A minibinder for a Sphingomonadaceae endonuclease

The starting design was a helical minibinder of 79 residues, which lay with its second and third helices against an endonuclease from Sphingomonadaceae. The target sequence may represent only one domain of that protein.

Target sequence: MFGRPILSAIPVLIAGAFSAQAQEIQRHERHATLPIVAAVTVPATAETLYLSGEVASLPSGAAHADTPQAYGDTEAQTMIVLRKIEQTLARHGYGLGDVVKLPVFLVGVPERQGRLDMAGFTRGYLRFFGTAEQPNLVARTTVQVAALGNPGYLVEIEAVAAKSRRNGERSPPN

Starting binder: MSEEDKEEFFAVIREVAKERGFSDDDAEILAKHAIFYSERYDDEDVRNSLIMYAKVVLEMPKDEAKELAEKALKILRRS

Structure prediction before any mutation:
């Protein structure tokens, strides 16, 4: 009974086996000092969510005024904005750990001689990204702009999130 | 890293933050990131991150940030 070859020819893997195998979202080249990554690979099979740009809400009980004094400084607005982004993500079944791209638009402030407040933004950002609770880093762009849609806004942030689909998850095309 | 080592590390960062007019919350941000990175990256990367965080978060001059980073790295690497 030993010595009959079982047909041990492994079927030639279909060329599509490598291309059909979902790759995980990959975060590449952690920056040496900043809590960001240089690139994120999102496989074509991933589900992707694009958020509109988000701005701060007036704090509870604040007078309605279109001023930075009413909305808070760069750090305060960053925390409000990222909190709102987190809530929108959650309503769609995503989390901050799923964010892959984070464009950031900052208005210059008098305290920085008309430059963006990078320190204030960074303190806010560090509460949400690269923490033990949320360790994933994002591809981030941070730029100064002349103005946002309201004179009180110092911060606008948009987000792109992605997550892998498993075999058997529902897919839009049927 | 032991809880005692973490508390000593936080105390160092809190004292530096206080001396520079920053809050305990600012110190917490720096300290948490330093611990997170020390558990995942080598000494050169952790040192560079500590220097950058001290400069950006605590607005420290470069030479003071380097001194803080060396002191902090010694605590983070005791275990």
């Amino acid at each position: 009974m030993f010595g009959r070859p079982i047909l041990s020819a492994i079927p030639v893997l279909i060329a599509g086996a490598f291309s059909a195998q979902a790759q995980e979202i990959q975060r590449h080249e952690r920056h040496a000092t900043l809590p960001i990554v240089a690139a994120v690979t999102v496989p074509a099979t991933a589900e992707t969510l694009y958020l509109s740009g988000e701005v701060a809400s007036l704090p509870s009980g604040a007078a309605h005024a279109d001023t930075p004094q009413a909305y808070g400084d760069t750090e305060a607005q960053t925390m409000i904005v990222l909190r709102k982004i987190e809530q929108t993500l959650a309503r769609h079944g995503y989390g901050l750990g799923d964010v892959v791209k984070l464009p950031v638009f900052l208005v210059g402030v008098p305290e920085r001689q008309g430059r963006l407040d990078m320190a204030g933004f960074t303190r806010g950002y560090l509460r949400f990204f690269g923490t033990a609770e949320q360790p994933n880093l994002v591809a981030r762009t941070t730029v100064q702009v002349a103005a946002l849609g309201n004179p009180g806004y110092l911060v606008e942030i948009e987000a792109v999130a992605a997550k892998s689909r498993r075999n058997g998850e529902r897919s839009p095309p049927n | 890293m032991s809880e005692e080592d973490k508390e000593e590390f936080f105390a160092v960062i809190r004292e530096v933050a206080k001396e520079r007019g920053f809050s305990d919350d600012d110190a917490e941000i720096l300290a948490k990131h330093a611990i997170f990175y020390s558990e995942r990256y080598d000494d050169e990367d952790v040192r560079n991150s500590l220097i950058m965080y001290a400069k950006v978060v605590l607005e420290m001059p470069k030479d003071e940030a380097k001194e803080l980073a060396e002191k902090a790295l010694k605590i983070l690497r005791r275990s």

All the structures and binding outcomes described here came from computation, and none was measured in an experiment.

The binder's second helix followed a target helix bearing Arg123, Leu126 and Arg127, then continued along the loop from Gly130 to Pro135. Its third helix reached target residues Thr33, Leu34, Ala119, Thr122 and Leu126. Binder residues Tyr37, Tyr41 and Ser49 gathered around the target's Arg30, while the binder's Asp26 and Glu59 paired with other arginines. Each round made a change to the best design so far, called the incumbent, and was judged against it.

1. Binder glutamate 59 was changed to asparagine. The glutamate sat in the loop after the third helix and formed salt bridges with the target's Arg112 and Arg123. Predicted affinity was lower, and the starting design remained the incumbent. The asparagine could not be placed with confidence, so its contacts were uncertain, but a shorter, neutral side chain was probably a poor substitute for a carboxylate between arginines.

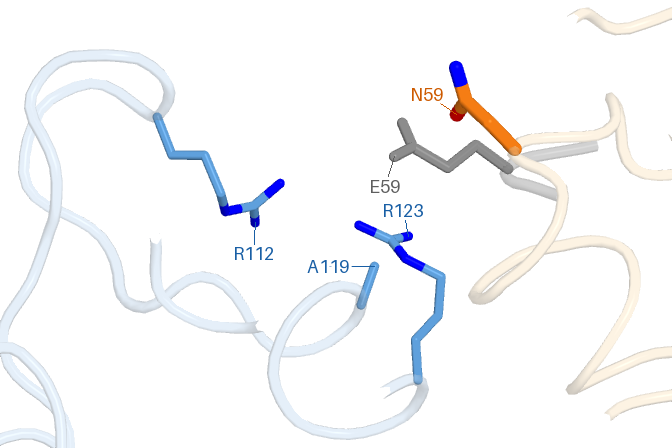
Binder glutamate 59 to asparagine, with the old side chain in gray, the new one in orange, and target residues Arg112, Ala119 and Arg123 in blue. The close-ups each come from a single predicted structure, whose polar contacts are dashed; some don't hold up in repeat predictions, and the text doesn't count them.

2. In the binder's third helix, serine 49, which hydrogen-bonded to the target's Arg30, was changed to valine. The variant scored about level with the incumbent and was not kept. Valine gave up the hydrogen bond and only grazed target Ala32, while binder His33 picked up a contact with target Thr131. Either the serine's bond was worth little or the small gains offset its loss.

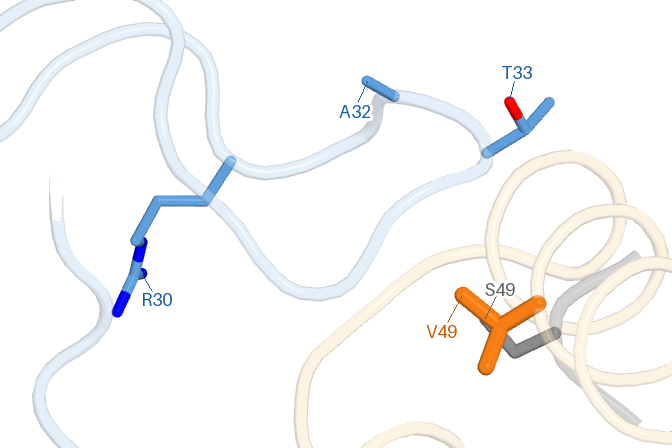
Binder serine 49 to valine, shown with target residues Arg30, Ala32 and Thr33.

3. Valine 57, also in the binder's third helix, was changed to isoleucine. It had rested against the target's Arg123 and hydrogen-bonded to it through its own backbone. Predicted affinity was essentially unchanged, so valine stayed. Isoleucine made the same contacts, which suggested that its extra carbon found nothing useful to touch.

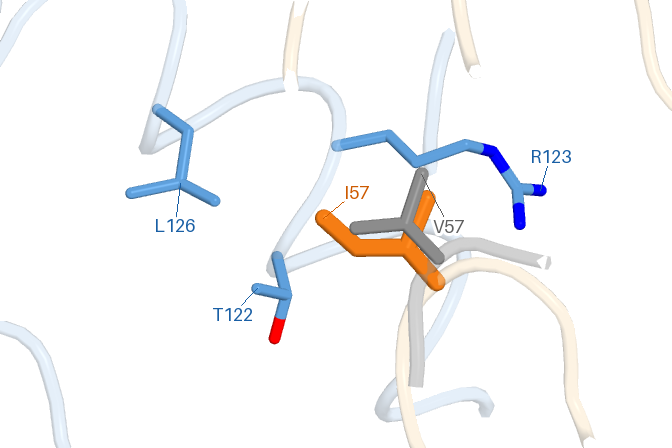
Binder valine 57 to isoleucine, beside target residues Thr122, Arg123 and Leu126.

4. Isoleucine 29 in the binder's second helix was changed to methionine. The isoleucine lay against target residues Arg123, Leu126 and Arg127. This design scored above the incumbent and replaced it. Methionine touched the same residues, and binder His33 gained contact with target Thr131, although that contact had also appeared in round 2 without a net benefit. A longer, more flexible side chain may have fitted better over the leucine and the nonpolar stems of the arginines, but the contacts alone did not establish this.

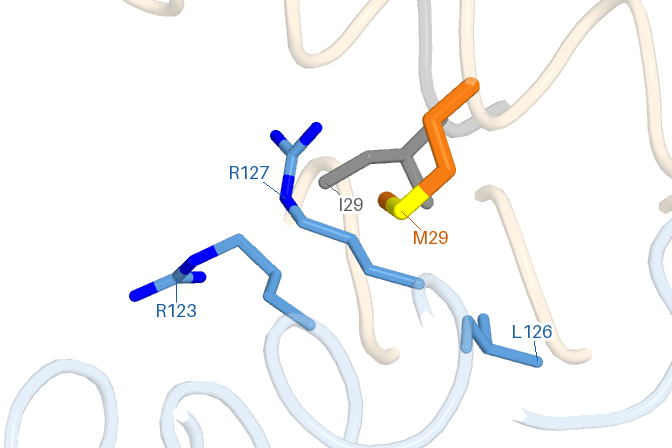
Binder isoleucine 29 to methionine, facing target residues Arg123, Leu126 and Arg127.

5. One turn along the same helix, histidine 33 was changed to leucine. The histidine hydrogen-bonded to the target backbone at Leu126 and Gly130 and nestled against those residues and Thr131. Predicted affinity was lower, and histidine was retained. Leucine only brushed Leu126. Elsewhere, binder Val56 lost contact with target Thr122, binder Asp26 switched arginine partners, and binder Asp45 paired with target Arg30. The likeliest cost was at position 33 itself, since a hydrocarbon side chain cannot satisfy the polar backbone groups exposed at the end of a helix.

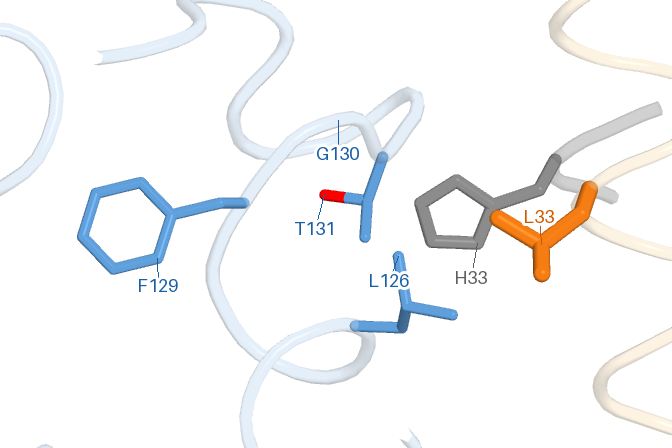
Binder histidine 33 to leucine, with target residues Leu126, Phe129, Gly130 and Thr131.

6. Aspartate 26 in the binder's second helix was changed to asparagine. In the incumbent it formed a salt bridge with target Arg127, but also sat near the like charge of target Glu75. The two designs scored about the same, and aspartate stayed. Asparagine hydrogen-bonded to Arg127. Removing the charge plausibly gave up about as much attraction as it relieved repulsion.

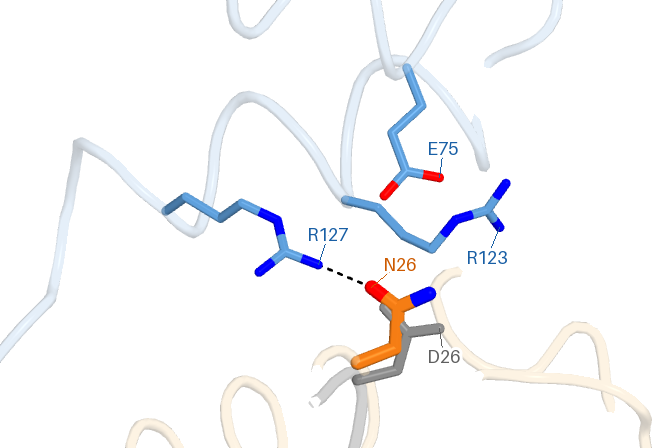
Binder aspartate 26 to asparagine, near target residues Glu75, Arg123 and Arg127.

7. Farther along that helix, tyrosine 37 was changed to aspartate. The tyrosine leaned on the target's Arg30 and hydrogen-bonded to it. Predicted affinity was higher, and the change joined Met29 in a new incumbent. Asp37 formed a salt bridge with Arg30, so a complementary charge apparently served better at this position than the aromatic ring had.

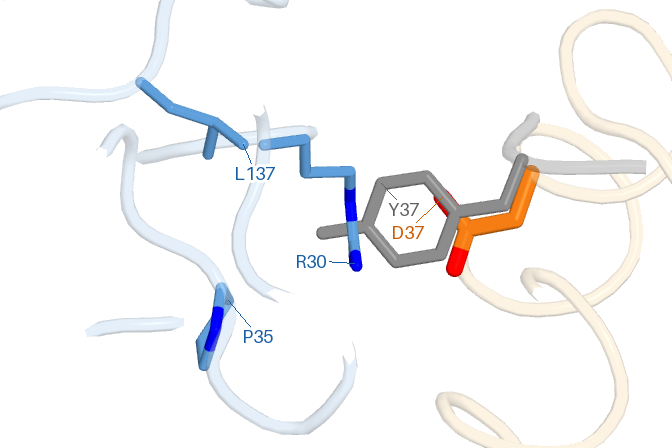
Binder tyrosine 37 to aspartate, shown with target residues Arg30, Pro35 and Leu137.

8. In the loop between the binder's second and third helices, tyrosine 41 was changed to tryptophan. This tyrosine also lay against target Arg30. The variant scored above the incumbent and was carried forward. Tryptophan kept the contact with Arg30, and binder Asp45 now pressed against that arginine and formed a salt bridge with it. Binder Asp37 lost its bridge to Arg30, as did binder Glu59 with target Arg123. The broader ring may have offered the arginine a better surface for a cation–π interaction while holding it near Asp45.

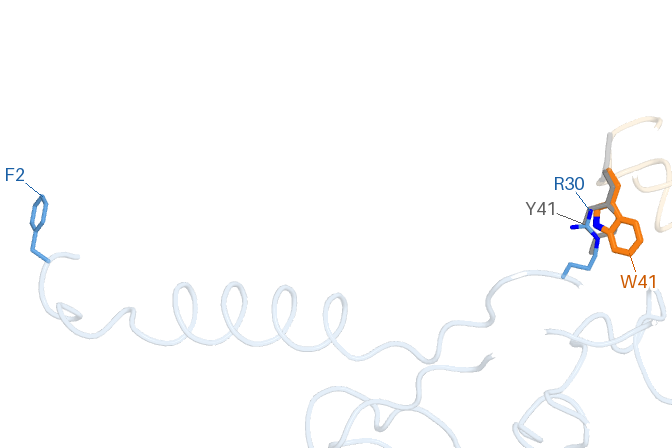
Binder tyrosine 41 to tryptophan, with target residues Phe2 and Arg30.

9. Phenylalanine 22, in the loop before the binder's second helix, was changed to histidine. Its ring had rested on target Arg123. Predicted affinity hardly moved, and the incumbent stood. Histidine made only glancing contact with the arginine, which also lost its hydrogen bond to the backbone of binder Val57 but gained a salt bridge with binder Asp26. These shifts may have roughly cancelled.

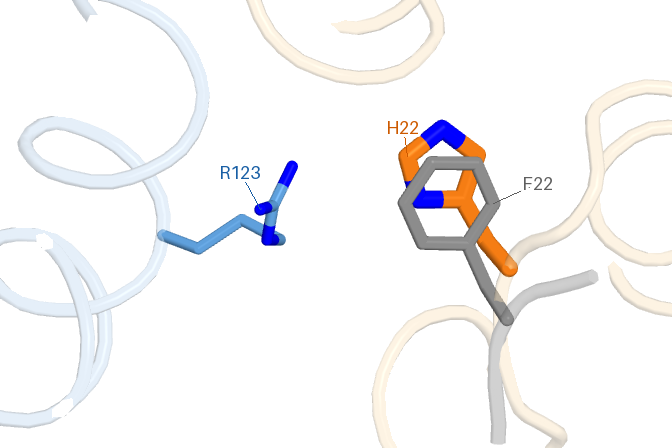
Binder phenylalanine 22 to histidine, beside target residue Arg123.

10. Binder glutamate 59 was changed to arginine. At this stage the loop glutamate paired with target Arg112 and touched target Ala119. The result scored far below the incumbent and was dropped. Arg59 kept the Ala119 contact and found a salt bridge with target Asp117, but it lost the Arg112 pairing and brought positive charge close to target Arg123. Binder Asp45 also lost its hold on target Arg30. Together with round 1, this suggested that the arginine-rich patch preferred an acid, and that a new salt bridge could not make up for unfavorable surroundings.

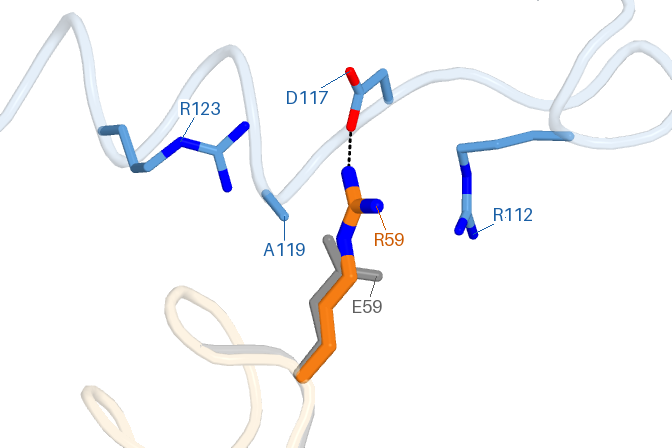
Binder glutamate 59 to arginine, among target residues Arg112, Asp117, Ala119 and Arg123.

11. The change of binder aspartate 26 to asparagine came up again, now in a design carrying Asp37 and Trp41. The aspartate still paired with target Arg127 and lay close to target Glu75. Predicted affinity was about the same, and the change was not adopted. Asparagine again hydrogen-bonded to Arg127, and binder Glu59 regained its bridge to target Arg123 with no evident benefit. Lost attraction and relieved repulsion seemed to balance as before.

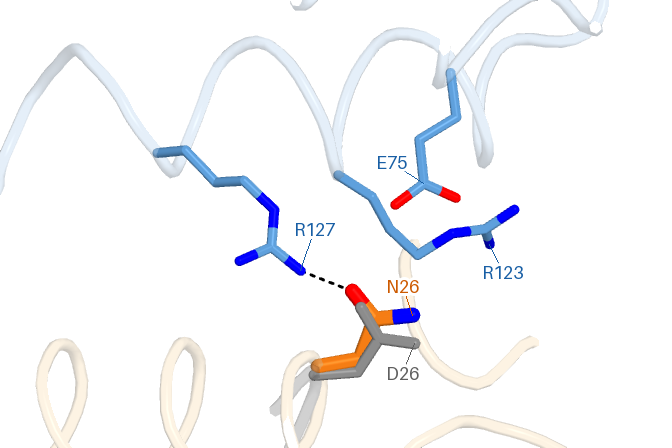
Binder aspartate 26 to asparagine, shown with target residues Glu75, Arg123 and Arg127.

12. Methionine 29 in the binder's second helix was changed to alanine. The methionine spanned target residues Arg123, Leu126 and Arg127. Predicted affinity was much lower, so methionine remained. No reliable placement emerged for the alanine, which left the explanation tentative. A lone methyl group was probably too small to cover a surface that both isoleucine and methionine had reached.

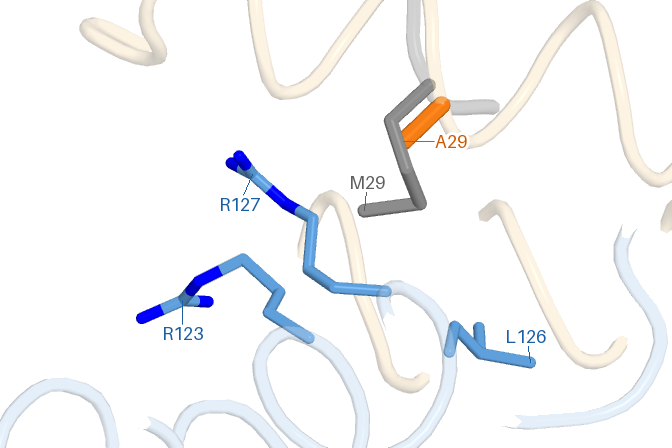
Binder methionine 29 to alanine, facing target residues Arg123, Leu126 and Arg127.

13. Phenylalanine 36 in the binder's second helix was changed to tryptophan. The phenyl ring lay along the target loop, against Gly130, Thr131, Ala132 and Pro135. This variant scored far below the incumbent and was discarded. Tryptophan lost Gly130 but kept the other contacts, a modest difference that did not fully explain so large a drop. The bulkier ring may have been unable to sit as closely against the loop.

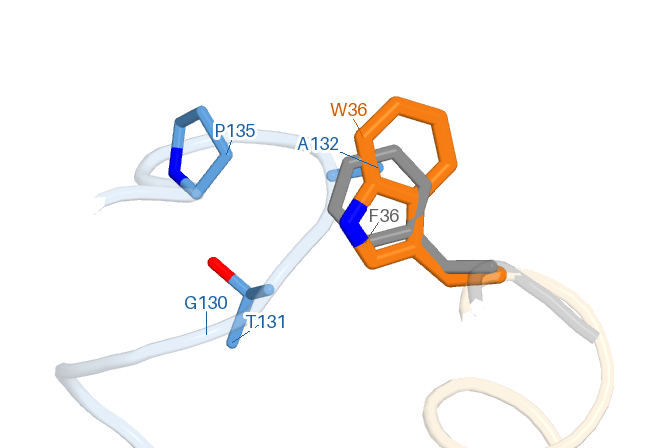
Binder phenylalanine 36 to tryptophan, with target residues Gly130, Thr131, Ala132 and Pro135.

14. At the binder's C-terminus, serine 79 was changed to arginine. The serine had no persistent contact with the target. The design scored on a par with the incumbent, which was retained. Arginine found no lasting partner either, presumably because this end of the chain lay too far from the interface.

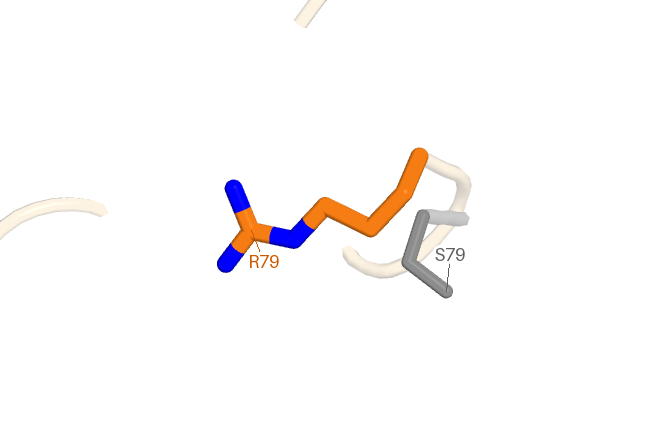
Binder serine 79 to arginine, with no target residue near enough to be drawn.

15. Binder phenylalanine 36, whose ring covered the target's Gly130, Thr131, Ala132 and Pro135, was changed to glutamine. Predicted affinity was far lower, and phenylalanine stayed. Glutamine hydrogen-bonded to the backbone of Gly130 and Ala132, but its packing was confined to Ala132. Target Arg30 exchanged binder Asp45 for Asp37, and binder Val56 lost contact with target Thr122. The new hydrogen bonds apparently could not replace the buried ring. Taken with round 13, this pointed to a need for both nonpolar surface and a particular size.

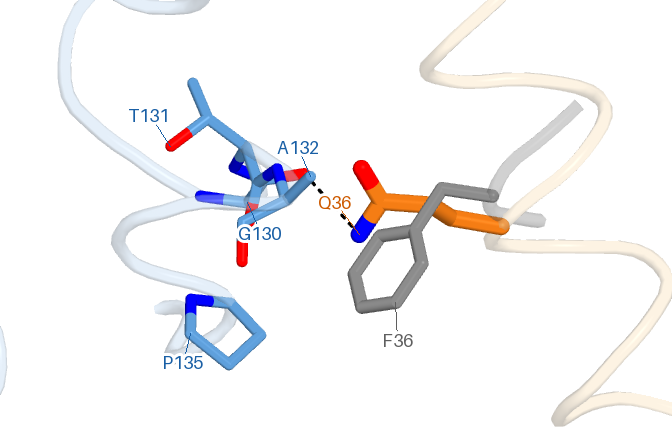
Binder phenylalanine 36 to glutamine, beside target residues Gly130, Thr131, Ala132 and Pro135.

The best design overall was the incumbent from round 8, which combined isoleucine 29 to methionine, tyrosine 37 to aspartate and tyrosine 41 to tryptophan. Its predicted affinity was far higher than that of the starting design, and its interface was modelled with confidence.

Final binder: MSEEDKEEFFAVIREVAKERGFSDDDAEMLAKHAIFDSERWDDEDVRNSLIMYAKVVLEMPKDEAKELAEKALKILRRS

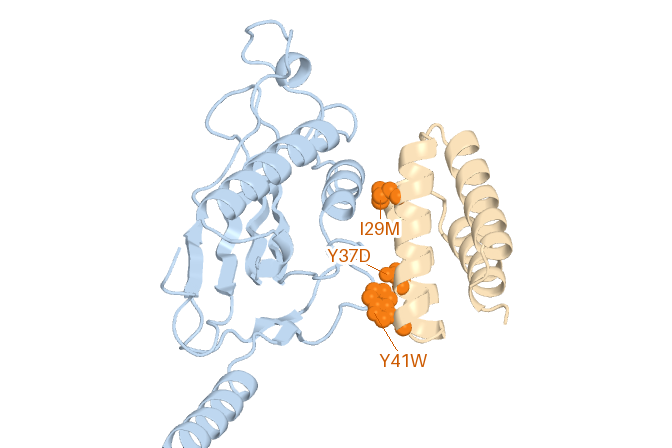
The whole final complex, with the target in pale blue, the binder in pale orange, and the side chains that differ from the start as orange spheres.

The predictions favored a binder whose second helix fitted closely along the target's Arg123 to Pro135 stretch. That meant a long nonpolar side chain at binder position 29, with methionine the best of those tried, a histidine at 33 to hydrogen-bond to the target backbone, and a phenylalanine at 36 to lie against the loop. Binder residues Met52, Tyr53 and Val56 added packing from the third helix, though they were never varied.

Around this core, the predictions favored acidic and aromatic partners for the target's arginines: binder Glu59 for Arg112, and binder Trp41 with a nearby aspartate for Arg30. Aspartate was preferred to tyrosine at binder position 37, although Asp45 supplied that salt bridge in the final model. The changes tried at binder positions 22, 26, 49, 57 and 79 made little difference. The ones to avoid, by these predictions, were shrinking residue 29, replacing His33 with a nonpolar side chain, making residue 36 bulkier or polar, and removing or especially reversing the negative charge at 59.